The target is the citrate lyase acyl carrier protein from Phytoplasma.

Target sequence: MINNNKSNPIIKRAFCGSLNSSDCLVTIEPNLADIIQIFIQSPFEKQFGEQMRTLTLKILKDNNVTSCKVLIQDQGALEIVLKSRILVALERSKS

Starting nanobody, numbered sequentially along the chain: EVQLVESGGGLVQPGGSLRLSCTTSTSSFSRYIMGWYRQAPGKQRELVASISDGGNAIYADSMKGRFTISRDNARNTVFLEMNNLTTEDTAVYYCNAMLEEDPGEQYEYWGQGTQVTVSS

All structures and binding effects here are predictions that experiments have yet to confirm.

## Variant 1

The starting nanobody is the first reference. Its Glu108, in CDR3, packs against the target's Arg13 and forms a salt bridge with it. What does E108Y do?

Result: The edit is expected to hurt badly, and no reliable pose emerges. Tyrosine is bulky and uncharged, so it probably cannot replace that ion pair.

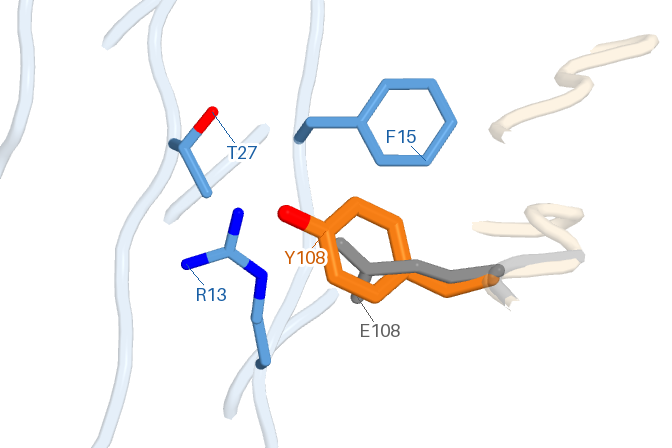
E108Y overlaid on the earlier pose near Arg13, Phe15 and Thr27, with the old side chain gray, the new one orange and target residues blue. Only one of the repeated predictions is pictured each time, with dashes for its possible hydrogen bonds; the text goes by what most predictions agree on, which may be fewer bonds.

## Variant 2

In CDR2, Ile58 rests against the target's Leu19, Gln41 and Gln73, while Leu99 in CDR3 grazes target Phe15. How does I58F/L99V fare?

Result: The pair is expected to hurt. Phe58 keeps Gln41 and Gln73 but trades Leu19 for Asp74 and Gln75, and Val99 still grazes Phe15. Losing the hydrophobic Leu19 contact may matter, though neither edit is isolated.

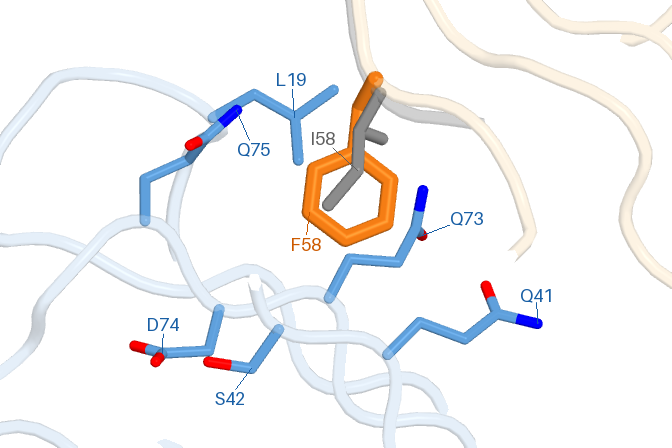
I58F with target Leu19, Gln41, Gln73, Asp74 and Gln75.

## Variant 3

The binder's Leu99 only brushes target Phe15. What follows from L99Q?

Result: This is expected to hurt greatly, leaving no dependable pose. So light a contact does not explain it, but a hydrophobic side chain here may support the shape of CDR3.

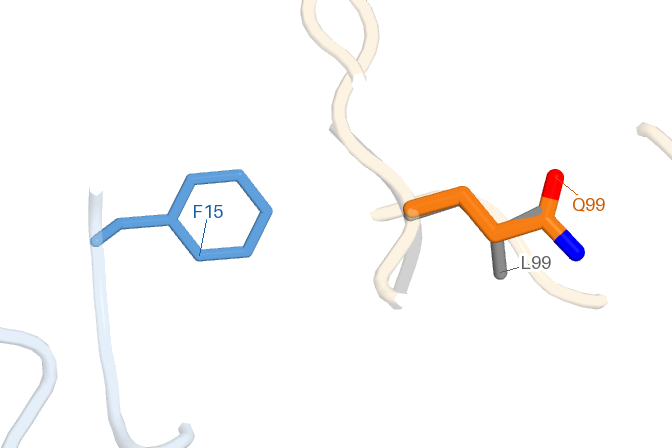
L99Q overlaid on the earlier pose beside target Phe15.

## Variant 4

Ser52 in CDR2 lies against the target's Leu19. What is the effect of S52N?

Result: It is expected to help, and this variant becomes the reference. Asn52 keeps the Leu19 contact and adds a hydrogen bond to target Asn20, a possible source of the gain.

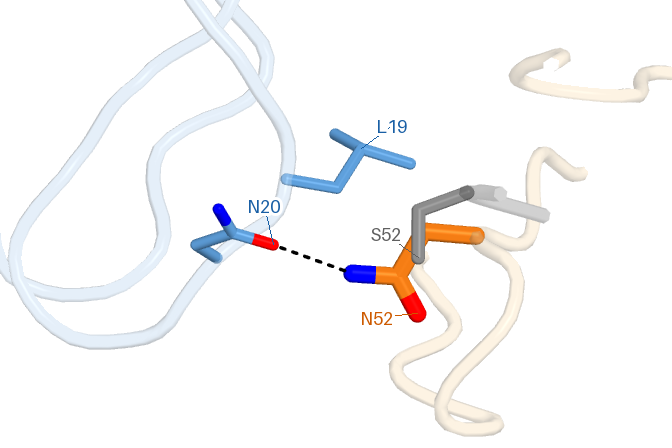
S52N with target Leu19 and Asn20.

## Variant 5

Tyr59 in CDR2 skims the target's Gln41, and the binder's Glu108 pairs with Arg13. What happens with Y59F/E108Q?

Result: Together they are expected to hurt severely, and the pose becomes uncertain. Glutamine has glutamate's shape without its charge, which makes the salt bridge a suspect, but removing the Tyr59 hydroxyl could also contribute.

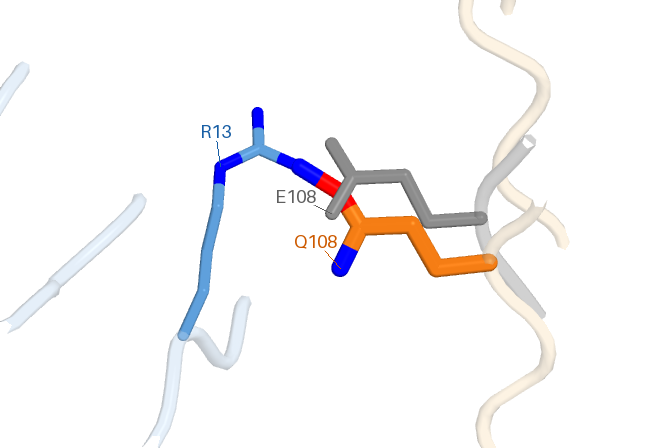
E108Q with target Arg13.

## Variant 6

Asn56 in CDR2 lightly touches the target's Leu19, Asn20, Ser21 and Gln75. Glu100 in CDR3 forms a salt bridge with target Arg92. How does N56Y/E100W compare?

Result: The combination is expected to hurt badly and yields no trustworthy pose. Tryptophan cannot form the salt bridge, although either large ring might also crowd the interface.

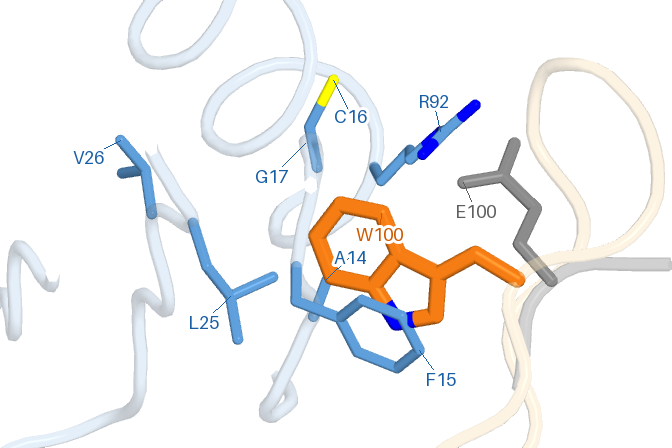
E100W overlaid on the earlier pose near target Phe15, Leu25 and Arg92.

## Variant 7

The binder's Asn56 again starts with faint contacts to target residues 19 to 21 and Gln75. What does N56Y do alone?

Result: Predicted binding is about unchanged, so the reference stays. Tyr56 only grazes Leu19, and the binder's Asn52 gains a hydrogen bond to that residue's backbone. Since tyrosine is tolerated here, E100W probably drove the previous loss.

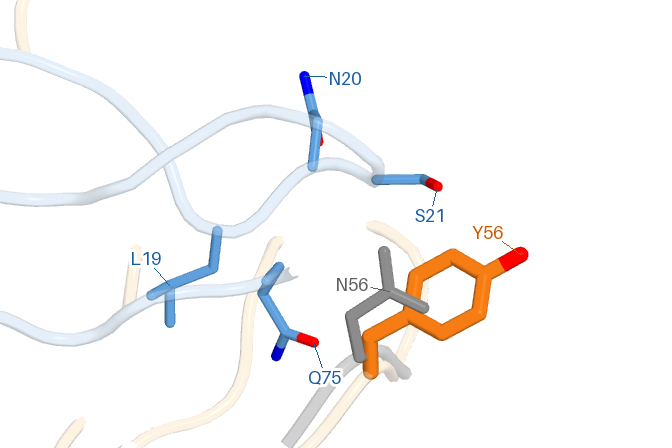
N56Y with target Leu19, Asn20, Ser21 and Gln75.

## Variant 8

The binder's Asn52 contacts target Leu19 and hydrogen-bonds to Asn20, while Met98 in CDR3 sits against target Phe15. What comes of N52G/M98L?

Result: These edits are expected to help, and both enter the reference. Gly52 gives up the hydrogen bond and scarcely reaches Leu19, so that bond appears dispensable. Leu98 still meets Phe15. Leucine may fit the ring better, or glycine may relax CDR2, but the contacts do not settle which edit matters.

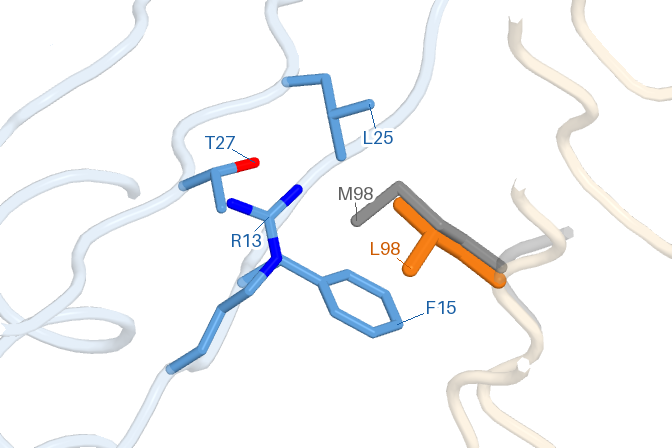
M98L with target Arg13, Phe15, Leu25 and Thr27.

## Variant 9

Asp53 in CDR2 brushes the target's Asn20, and the binder's Glu100 pairs with Arg92. What does D53N/E100R do?

Result: It is expected to hurt, and the nanobody docks differently. Arg100 now lies against target Phe44, Phe48 and Leu78 and hydrogen-bonds to the backbone of Gly76 and Ala77, while Asn53 grazes target Gln47. Repulsion from Arg92 could explain the move, though D53N may share responsibility.

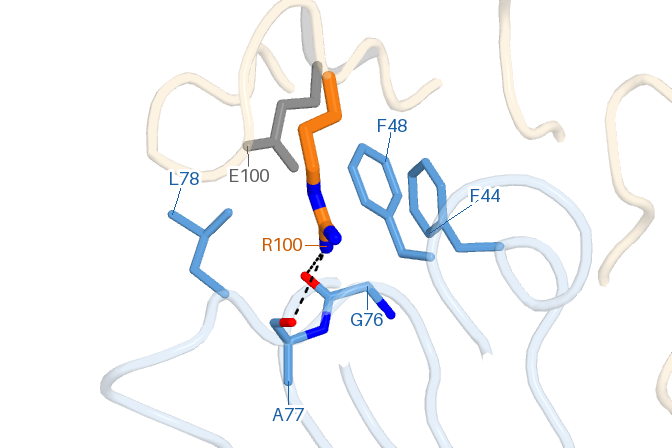
E100R near target Phe44, Phe48, Gly76, Ala77 and Leu78, with the old binder overlaid on the new pose.

## Variant 10

Ser50 in CDR2 hydrogen-bonds to the target's Gln73, and the binder's Ile58 lies against Leu19, Gln41 and Gln73. How does S50Y/I58S fare?

Result: The two edits are expected to hurt. Tyr50 hydrogen-bonds to target Arg13 and contacts Leu25, while Ser58 touches and hydrogen-bonds to Gln73 alone. The binder also loses Ile33's packing on Leu19, Gln44's hydrogen bond to Gln37 and Asp61's backbone bond to Gln41. Redistributing the bulk seems to unsettle the wider fit.

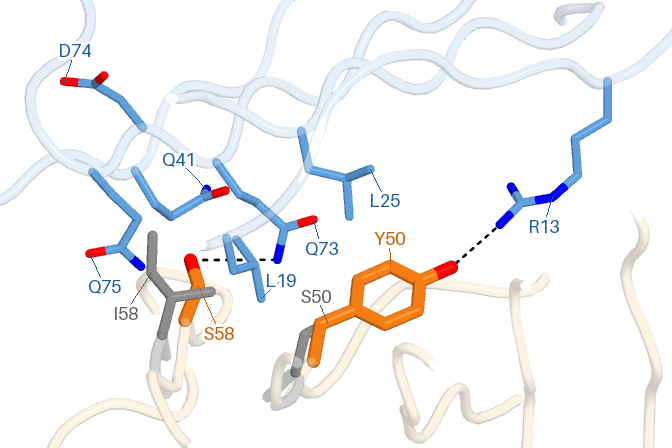
S50Y/I58S with target Arg13, Leu19, Leu25, Gln41 and Gln73.

## Variant 11

In CDR3, Glu100 makes its salt bridge with target Arg92, and Tyr107 skims target Phe15. What follows from E100I/Y107L?

Result: This pair is expected to hurt greatly, with no convincing pose. Once more a loss accompanies removal of the charge at position 100, although Tyr107 could have a role of its own.

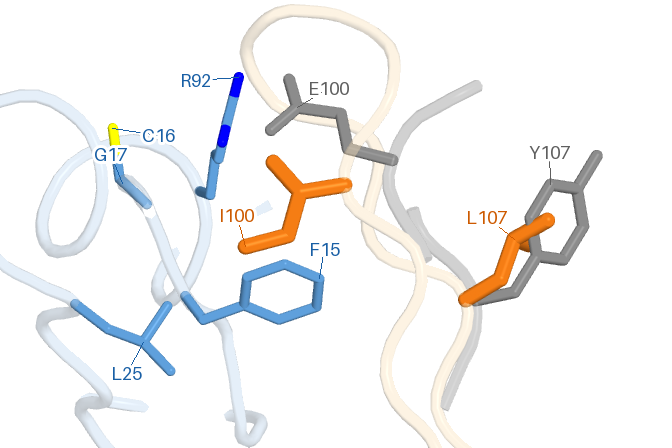
E100I/Y107L overlaid on the earlier pose near target Phe15, Leu25 and Arg92.

## Variant 12

Glu101 in CDR3 has no lasting contact with the target. What is the effect of E101L?

Result: Little change is expected, and the edit is not kept. Leu101 also stays clear of the target, though the binder's Gln44 loses its hydrogen bond to target Gln37. This acid probably matters little because it has no partner.

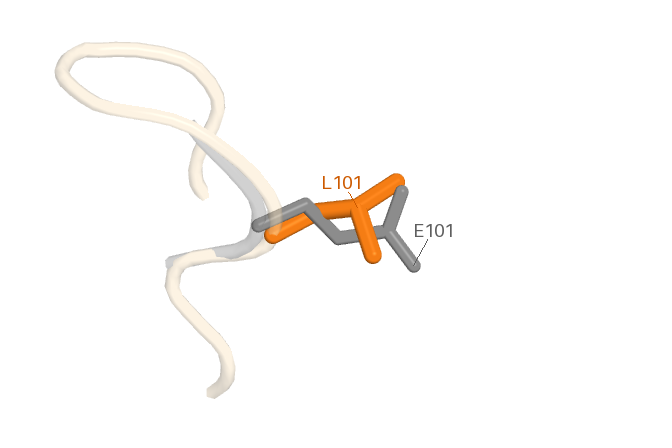
E101L, with no target residue near enough to draw.

## Variant 13

The binder's Glu108 packs against target Arg13 and pairs with its charge. What happens with E108D?

Result: The edit is expected to help and joins the reference. Asp108 keeps both the packing and the salt bridge, so the contacts alone do not explain the gain. A shorter acid may hold the pairing with less flexibility.

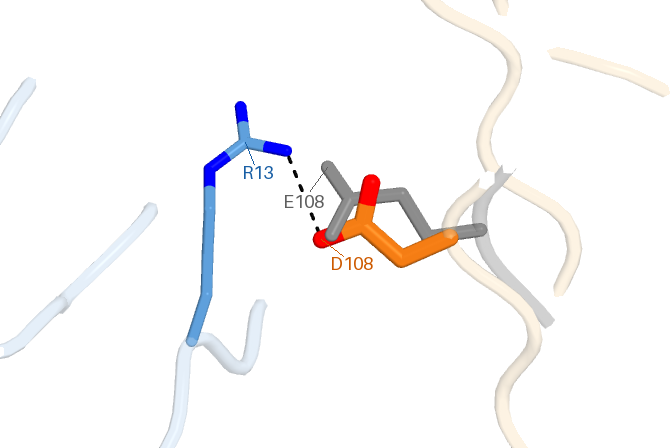
E108D with target Arg13.

## Variant 14

Ile51 in CDR2 makes only glancing contact with the target's Leu19. What does I51E do?

Result: It is expected to hurt badly. Glu51 just brushes target Arg13, and the binder's Ile33 no longer packs against Leu19. This position usually faces a nanobody's core, where a charge could distort the binding surface.

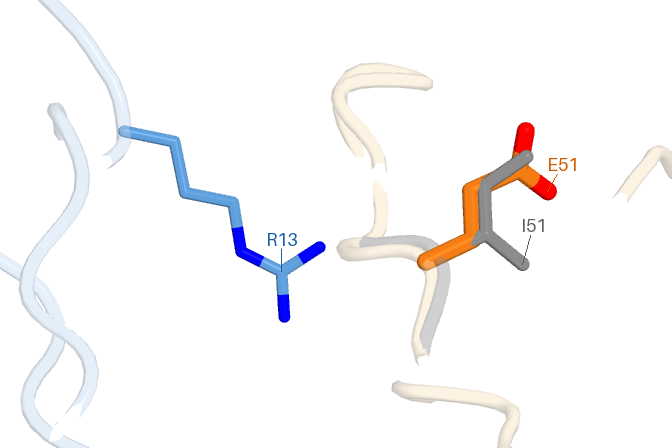
I51E near target Arg13, with the old binder overlaid on the new pose.

## Variant 15

Leu99 in CDR3 still grazes target Phe15. How does L99I compare?

Result: Binding is expected to stay about the same, and the reference keeps leucine. Ile99 makes the same faint contact. Set beside L99Q, this suggests that hydrophobic character matters more here than exact branching.

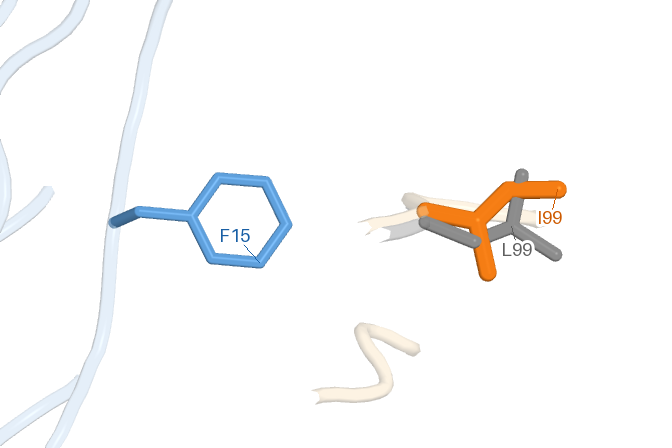
L99I with target Phe15.

## Variant 16

The binder's Ser50 hydrogen-bonds to target Gln73. What comes of S50I?

Result: This edit is expected to hurt severely, and no reliable pose is found. Isoleucine lacks the hydroxyl and adds bulk, so the site probably suits a small polar residue.

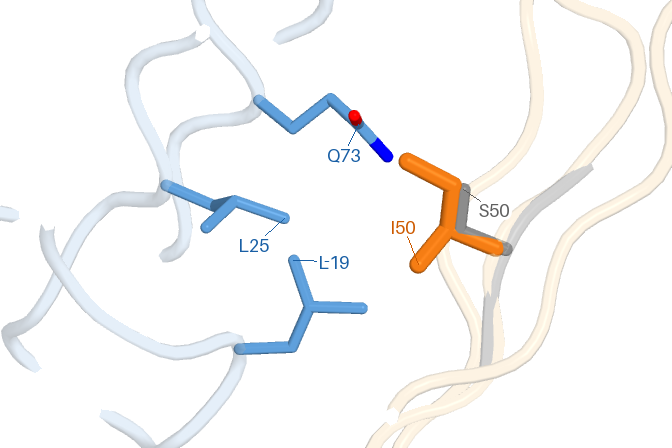
S50I overlaid on the earlier pose near target Leu19, Leu25 and Gln73.

## Variant 17

The binder's Ile58 rests on target Leu19, Gln41 and Gln73, and its Asp108 pairs with Arg13. How does I58N/D108L fare?

Result: The combination is expected to hurt greatly and leaves the pose unresolved. It removes both a hydrophobic side chain and a salt-bridging charge, and either loss could be responsible.

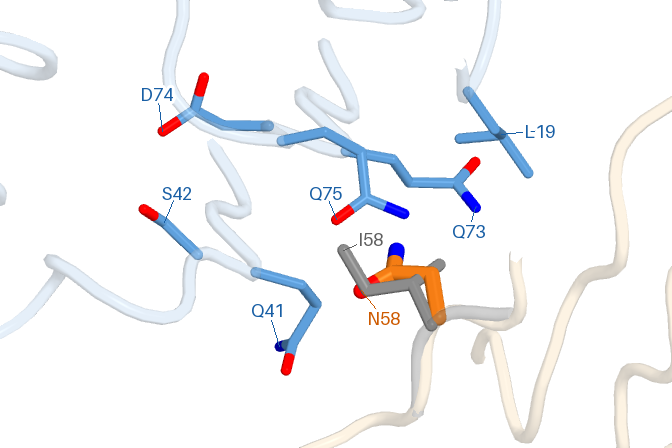
I58N overlaid on the earlier pose near target Leu19, Gln41 and Gln73.

## What the predictions favor

The best design carries S52G/M98L/E108D. It is predicted to bind far better than the start, with a confidently modelled interface.

Final sequence: EVQLVESGGGLVQPGGSLRLSCTTSTSSFSRYIMGWYRQAPGKQRELVASIGDGGNAIYADSMKGRFTISRDNARNTVFLEMNNLTTEDTAVYYCNALLEEDPGEQYDYWGQGTQVTVSS

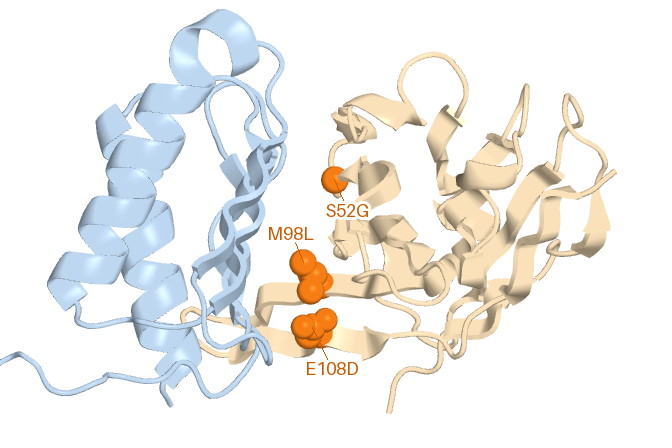
The final complex, with the target pale blue, the binder pale orange and side chains that differ from the start as orange spheres.

The predictions favor two acids in CDR3: Asp108, ahead of glutamate, facing the target's Arg13, and Glu100 facing Arg92. Between them, the binder's Leu98 and Gln106 lie against target Phe15, with Gln106 also bonding to its backbone.

In CDR2, they favor small, polar Ser50 opposite target Gln73 and aliphatic Ile58 against Leu19, although position 58 was never changed alone. Hydrophobic residues suit binder positions 51 and 99, while 52, 56 and 101 allow more freedom.

The unedited binder residues Ile33 and Leu47 cover the target's Leu19, Leu25 and Leu71. The framework adds hydrogen bonds from Tyr37, Gln44 and Asp61, and a salt bridge from Arg45 to target Glu29.

The models argue against removing either salt-bridging CDR3 acid, enlarging Ser50, placing a charge at 51 or making 99 polar.